Target, ribosomal RNA large subunit methyltransferase H from Gammaproteobacteria: MKLKIIAVGKRMPDWVDAAVADFCRRFSKGLNLQVQEVATASRSRSDDASVYATVEGRAILSRIRDPDWVVALEIGGTAMSTRQLARWLDKRISAARNVVFVIGGPDGLSGEVLQRADEQWSLSTLTLPHGLARVVVAEALYRANSLRLGHPYHRA

Starting binder, a 65-residue minibinder: DAEELLKALEAMLSKDLDSVLAMLEKAKERGELSEEEYEIIVNIIEERYAEDFEEFEEELEAAEQ

In silico complex, binder last:
Amino acid sequence: MKLKIIAVGKRMPDWVDAAVADFCRRFSKGLNLQVQEVATASRSRSDDASVYATVEGRAILSRIRDPDWVVALEIGGTAMSTRQLARWLDKRISAARNVVFVIGGPDGLSGEVLQRADEQWSLSTLTLPHGLARVVVAEALYRANSLRLGHPYHRA
Amino acid sequence: DAEELLKALEAMLSKDLDSVLAMLEKAKERGELSEEEYEIIVNIIEERYAEDFEEFEEELEAAEQ
């Protein structure tokens, strides 16, 4: 099963790329995490924020396949503990569907992306710069996978 | 046994937290992460880890009985 993060924003600081790559490398052979970047829409041409989100949204949707389980990362979404995320991962693995997490640009996610999403999560009540959210998401997924693999839960 | 596995998992999480905080501190010192961004990220990460440690302590207490 593949976990994919589609994040708006290219040309991240070196520490962001290094952190994300490090978390991705920690995943086991049977489960892997990868990140795909989408270019931020040019803000200098338009005076309507929804145009930027729409352009970015269409680029996101072009990387999603029909059977993919899509999770939108949105401030109004469901808060998830590490333990809830670990149990959620087990459910997704049993369903044998690839999972795609989507992180919007400065203007958020388009209506089209939100309508495609199967779930909407919030990682925090605080607003993160969009380039940094991918670090938090990758770390949270690594930790949840570590929990589910190392936990003695019902194995006895 | 379950208690040993829970303790090992807790130790791993503590080491992971230290590693993440060190990475963020270094990025701030290099000017790649602003003080405001640093505080936001650290707050989010520390709160999530604190929840995890609290749950592990409860599980360890239950396992010892």
């Amino acid at each position: 099963m593949k976990l994919k993060i589609i994040a708006v924003g290219k040309r991240m600081p070196d520490w962001v790329d290094a952190a994300v790559a490090d978390f991705c490398r920690r995943f086991s052979k049977g489960l892997n995490l990868q990140v795909q970047e989408v270019a931020t829409a040019s803000r200098s041409r338009s005076d309507d924020a929804s145009v930027y989100a729409t352009v970015e949204g269409r680029a996101i949707l072009s990387r999603i396949r029909d059977p993919d389980w899509v999770v939108a990362l949105e401030i109004g979404g469901t808060a998830m503990s590490t333990r809830q995320l670990a149990r959620w991962l087990d459910k997704r693995i049993s369903a044998a569907r690839n999972v795609v997490f989507v992180i919007g640009g400065p203007d958020g996610l388009s209506g089209e992306v939100l309508q495609r999403a199967d779930e909407q999560w919030s990682l925090s009540t605080l607003t993160l710069p969009h380039g940094l959210a991918r670090v938090v998401v990758a770390e949270a997924l690594y930790r949840a996978n570590s929990l589910r693999l190392g936990h003695p839960y019902h194995r006895a | 046994d379950a208690e040993e596995l829970l303790k090992a998992l807790e130790a791993m999480l503590s080491k992971d937290l230290d590693s993440v905080l060190a990475m963020l501190e270094k990025a701030k010192e290099r000017g790649e992460l602003s003080e405001e961004e640093y505080e936001i990220i650290v707050n989010i990460i520390e709160e999530r880890y604190a929840e995890d440690f609290e749950e592990f302590e409860e599980e360890l207490e239950a396992a010892e009985q």

The site was mostly helical, running from the target's W15 through the hydrophobic L128 and L132 to the charged E139, R143 and R83, with H151 and P152 beyond. The binder covered it with two helices and their connecting loop. All structures and outcomes here were predicted, and none was measured at the bench. Each variant was compared with the baseline, the best design up to that point, and every replacement was in the binder.

The first variant made four replacements: L to V at position 9, L to Y at 13, D to A at 16 and N to F at 43. L9 had touched target L147 and H151, L13 target R143, and N43 target L126, while D16 bonded to target R26 and Y142. Together they pushed predicted binding downward. Y13 gained a hydrogen bond to the backbone of target R143, but A16 lost its polar bonds, and the binder's A2 and L6 left target P152. The start of helix 1 may have been less well seated.

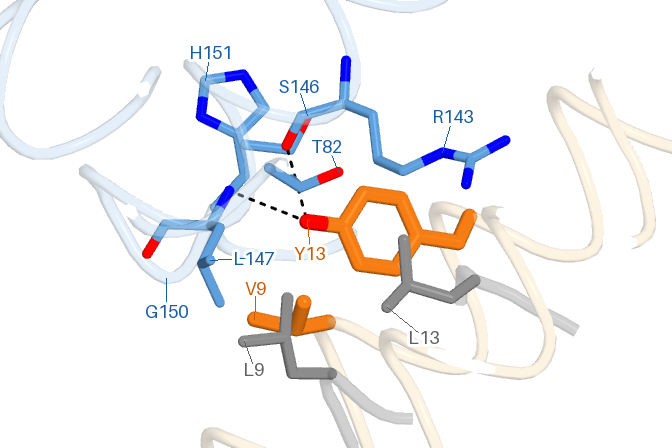
Positions 13 (L to Y) and 9 (L to V) near target R143, L147 and H151, with old side chains gray, new ones orange and target residues blue. Throughout, dashed lines are the polar contacts of just the one model drawn; the text follows the consensus of the predictions, so the two can differ.

Next came E to M at position 32, where the loop glutamate lay against target W15 and near the like-charged D14. The binder was now predicted to bind far less readily, and could not be placed reliably. The contacts did not explain this, since removing a repulsion might have been expected to help.

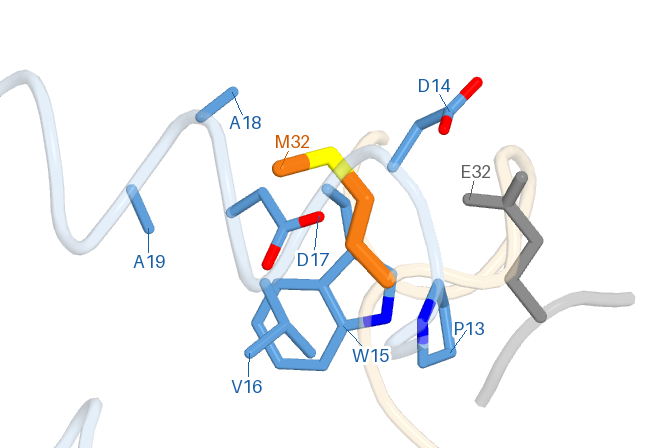
E to M at position 32, overlaid on the earlier design's pose, beside target D14 and W15.

E to H at position 59 replaced a helix 2 residue that formed a salt bridge with target R83 and a hydrogen bond with H151. The modelled variant associated far less readily than the baseline, and its pose was uncertain. Histidine lacks the negative charge, so losing the pairing with arginine was a likely cause.

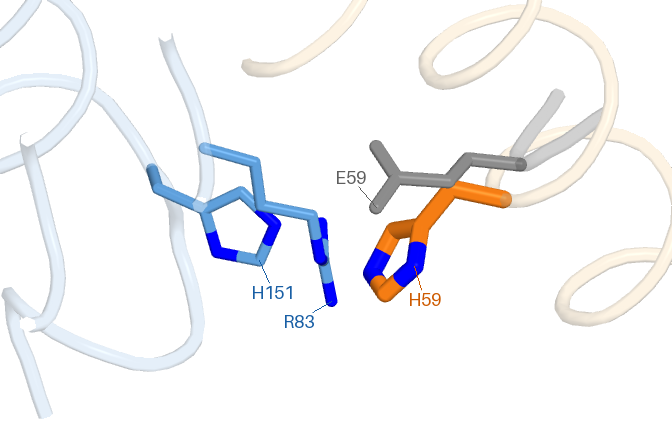
E to H at position 59, with target R83 and H151.

Another variant combined R to L at position 30, D to G at 52, E to K at 55 and E to D at 59. R30 had no lasting target contact, D52 bonded to target T82 and R143, and E55 and E59 paired with target R83. According to the prediction, it bound far worse, with no dependable pose. Removing one acid and reversing another opposite arginines probably hurt, and glycine may have weakened the helix.

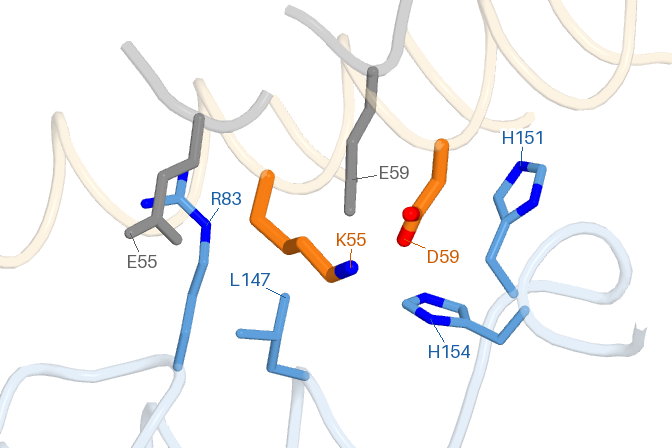
E to D at position 59 and E to K at 55, near target R83 and H151.

R to E at position 48 changed an arginine that hydrogen-bonded to the backbone of target M80 but sat near the positive R143. Carrying it, the computed complex appeared less stable. E48 formed a salt bridge with target R143, yet gave up the backbone bond and approached the negative E139, apparently trading one repulsion for another. The binder's L13, M23 and I44 also lost packing.

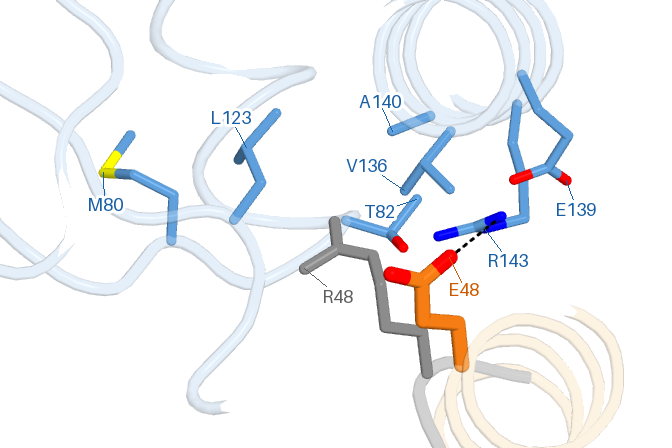
R to E at position 48, among target M80, E139 and R143.

L to R at position 5 altered a residue resting on target P152. This left predicted binding about where it was. R5 kept that contact and hydrogen-bonded to the backbone of target G150, suggesting that this edge of the site could accommodate a long polar side chain.

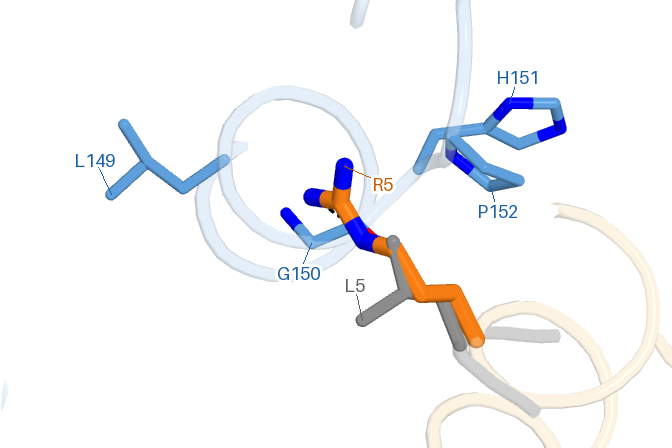
L to R at position 5, beside target G150 and P152.

With L to Y at position 24, where leucine had touched target W15, the binder was expected to bind more readily, and this variant became the baseline. Y24 stayed against the tryptophan, the binder's V20 reached target E139, and its E32 no longer sat near target D14. An aromatic ring probably covered the broad indole better than leucine had.

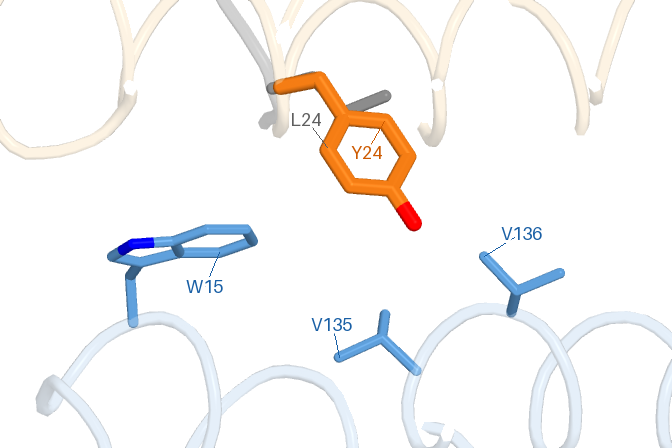
L to Y at position 24, with target W15, V135 and V136.

The next variant had L to I at position 5, L to N at 9, E to Q at 47 and E to I at 55. L5 had touched target P152, L9 lay on target L147, G150 and H151, E47 grazed target T125, and E55 paired with target R83. Predicted association fell far below the baseline's, and no reliable pose emerged. A polar residue in the hydrophobic contact at 9 and the loss of the acid at 55 were both plausible causes.

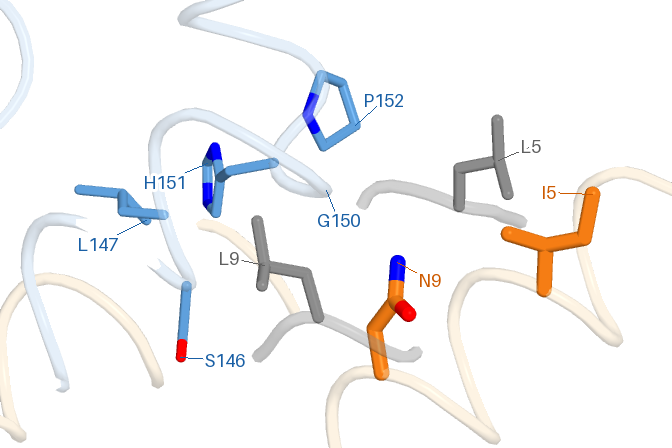
L to N at position 9 and L to I at 5, near target L147, H151 and P152.

E to D at position 37 shortened a side chain lying on target P129. According to the prediction, the variant bound much like the baseline and did not displace it. D37 still reached the proline, so the extra length seemed unnecessary.

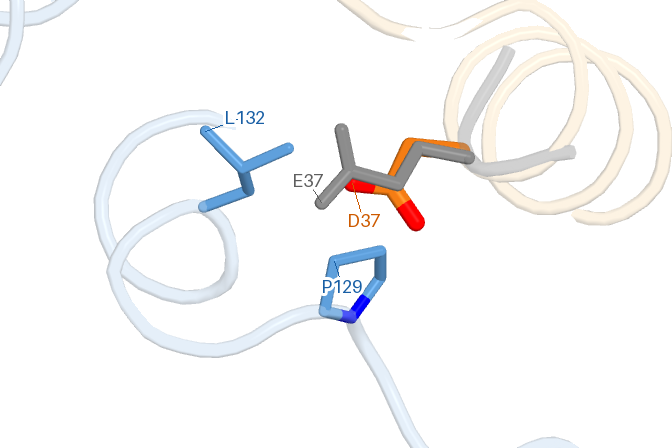
E to D at position 37, with target P129 and L132.

M to F at position 23 and Y to V at 24 came with I to N at 44 and Y to E at 49. M23 and Y24 had covered target W15, I44 touched target S124, L126 and L128, and Y49 hydrogen-bonded to target E139 while lying on R143. The modelled complex appeared far less stable, with no trustworthy placement. Hydrophobic cover was probably lost at 24 and 44, and an acid at 49 could have repelled target E139.

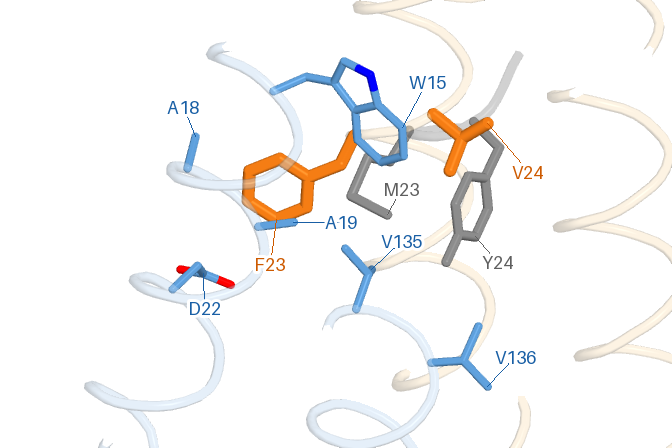
M to F at position 23 and Y to V at 24, around target W15 and A19.

A further variant made L to A at position 5, E to I at 10, D to Q at 16 and A to P at 27. L5 had touched target P152, E10 had no steady partner, D16 hydrogen-bonded to target Y142, and A27 touched target W15. The set drove predicted binding sharply downward. Q16 bonded to target Y142 and S146, but the binder's M23 left target W15 and its L13 left target R143. Proline may have distorted helix 1, though its effect was not isolated.

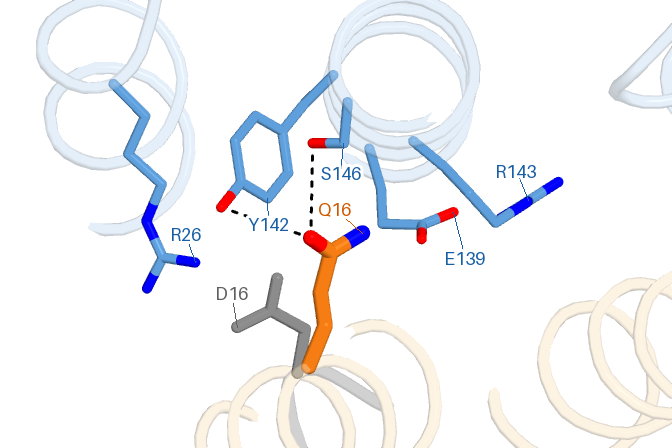
D to Q at position 16, near target R26, Y142 and S146.

Then came A to E at position 2, D to I at 16, R to E at 48 and E to D at 59. A2 had touched target P152, D16 bonded to target Y142, R48 to the target backbone at M80 and L123, and E59 to target R83 and H151. The binder was predicted to bind less readily. E2 lost its contact, I16 only rested on target Y142, and D59 kept just its salt bridge. E48 bonded to target S124 and R143 but again neared E139, while the binder's M23 left target W15. Several small losses may have added up.

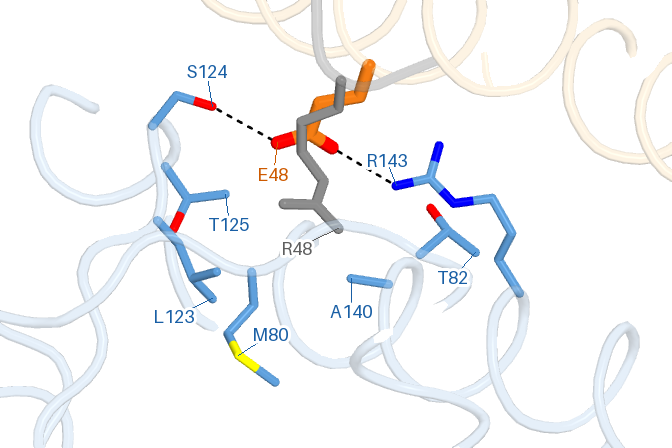
R to E at position 48, with target S124 and R143.

M to K at position 23, A to W at 27, E to W at 32 and E to L at 37 were tried together. The first three residues had touched target W15, and E37 touched target P129. In the model this variant associated far less readily, and its pose was unresolved. A new charge and two bulky rings may have disrupted the fit around the target's tryptophan.

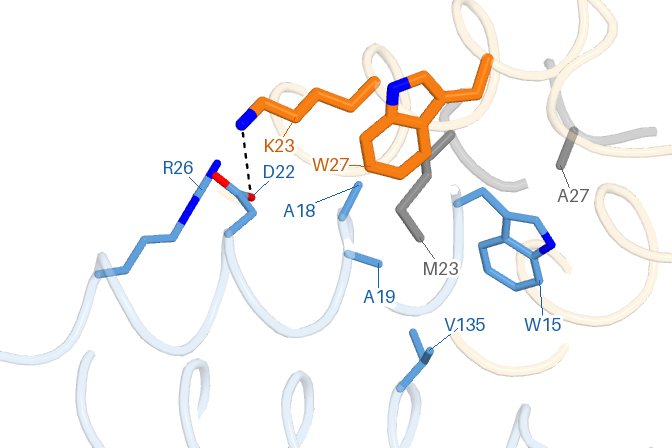
M to K at position 23 and A to W at 27, around target W15 and A19.

Another set was L to Q at position 5, D to A at 18, V to I at 20 and R to E at 48. L5 had touched target P152, D18 had no steady contact, V20 lay on target F23 and E139, and R48 bonded to the target backbone. According to the prediction, it bound about as well as the baseline, which was retained. Q5 and I20 kept their partners, and E48 again sat between target R143 and E139. A salt bridge from binder D16 to target R26 and added packing on target L128 may have offset any cost at 48.

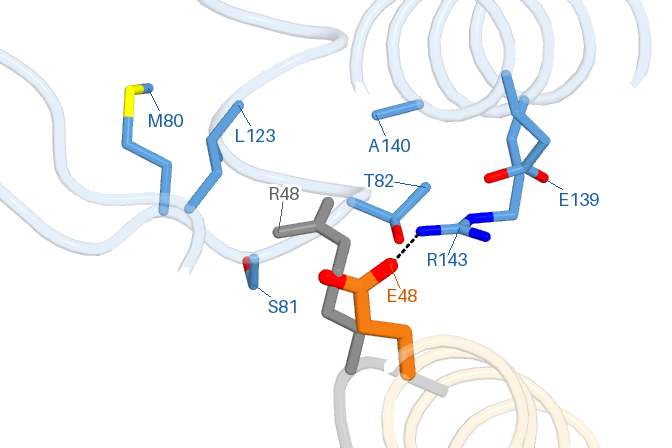
R to E at position 48, between target E139 and R143.

A to F at position 2 and L to F at 6 accompanied Y to S at 24 and E to K at 32. A2 and L6 had touched target P152, and Y24 and E32 target W15. Carrying these, the computed complex appeared far less stable and could not be positioned with confidence. Serine would have removed the ring beside the tryptophan, and the phenylalanines may have crowded the other end of the site.

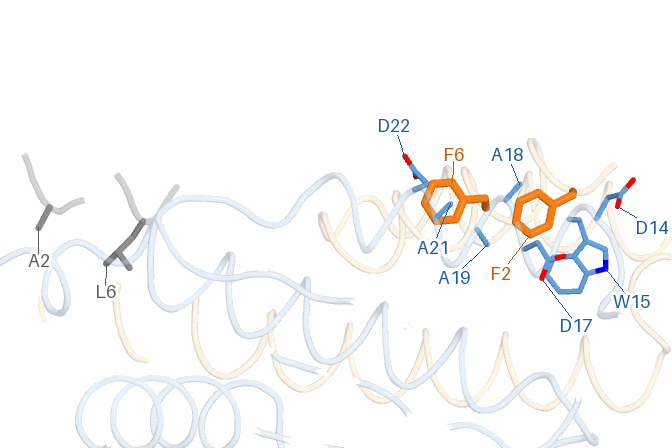
A to F at position 2 and L to F at 6, overlaid on the earlier design's pose, with target D14, W15 and D22 drawn.

D to L at position 16 and I to L at 41 were joined with R to D at 48 and E to D at 59. D16 had bonded to target Y142, I41 touched target P129 and L132, R48 bonded to the target backbone, and E59 to target R83 and H151. The combination pushed predicted binding upward and became the baseline. L16 rested on target Y142, L41 on L132, and D59 kept both bonds while adding a backbone hydrogen bond to target Y153. D48 paired with target R143 without approaching E139, as glutamate had always done. The shorter acid may have fitted better, but no single replacement could be credited.

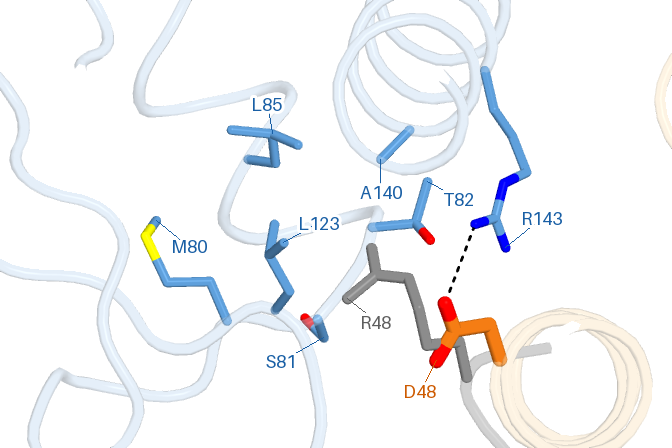
R to D at position 48, near target T82 and R143.

That variant was the best overall, with a confidently modelled interface and predicted binding far better than the start's. It carried L16, Y24, L41, D48 and D59.

Final binder: DAEELLKALEAMLSKLLDSVLAMYEKAKERGELSEEEYEILVNIIEEDYAEDFEEFEEDLEAAEQ

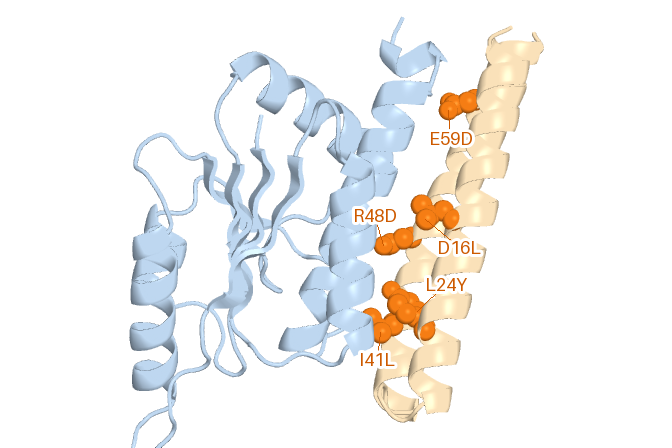
The whole final complex, with the target pale blue, the binder pale orange and side chains that differ from the start as orange spheres.

The predictions favored close cover of target W15 by binder M23, Y24, A27, E32 and L33, with tyrosine at 24 the only gain isolated to one replacement. They also favored acids facing the target's arginines, at 48 and 52 for R143 and at 55 and 59 for R83. The best design kept Y49 hydrogen-bonded to target E139. It placed aliphatic side chains at 40, 41 and 44 against target L128 and L132, at 6 and 9 against L147, H151 and P152, and at 16 against Y142. Position 5 tolerated long polar residues, and 37 a shorter acid.

The clearest replacements to avoid were histidine at 59 and methionine at 32, while glutamate at 48 never came with a predicted gain. Proline in helix 1, extra bulk at 2, 6, 27 or 32, small residues at 24 and polar ones at 9 or 44 also accompanied large predicted losses, though only in combinations, so their individual costs remained uncertain.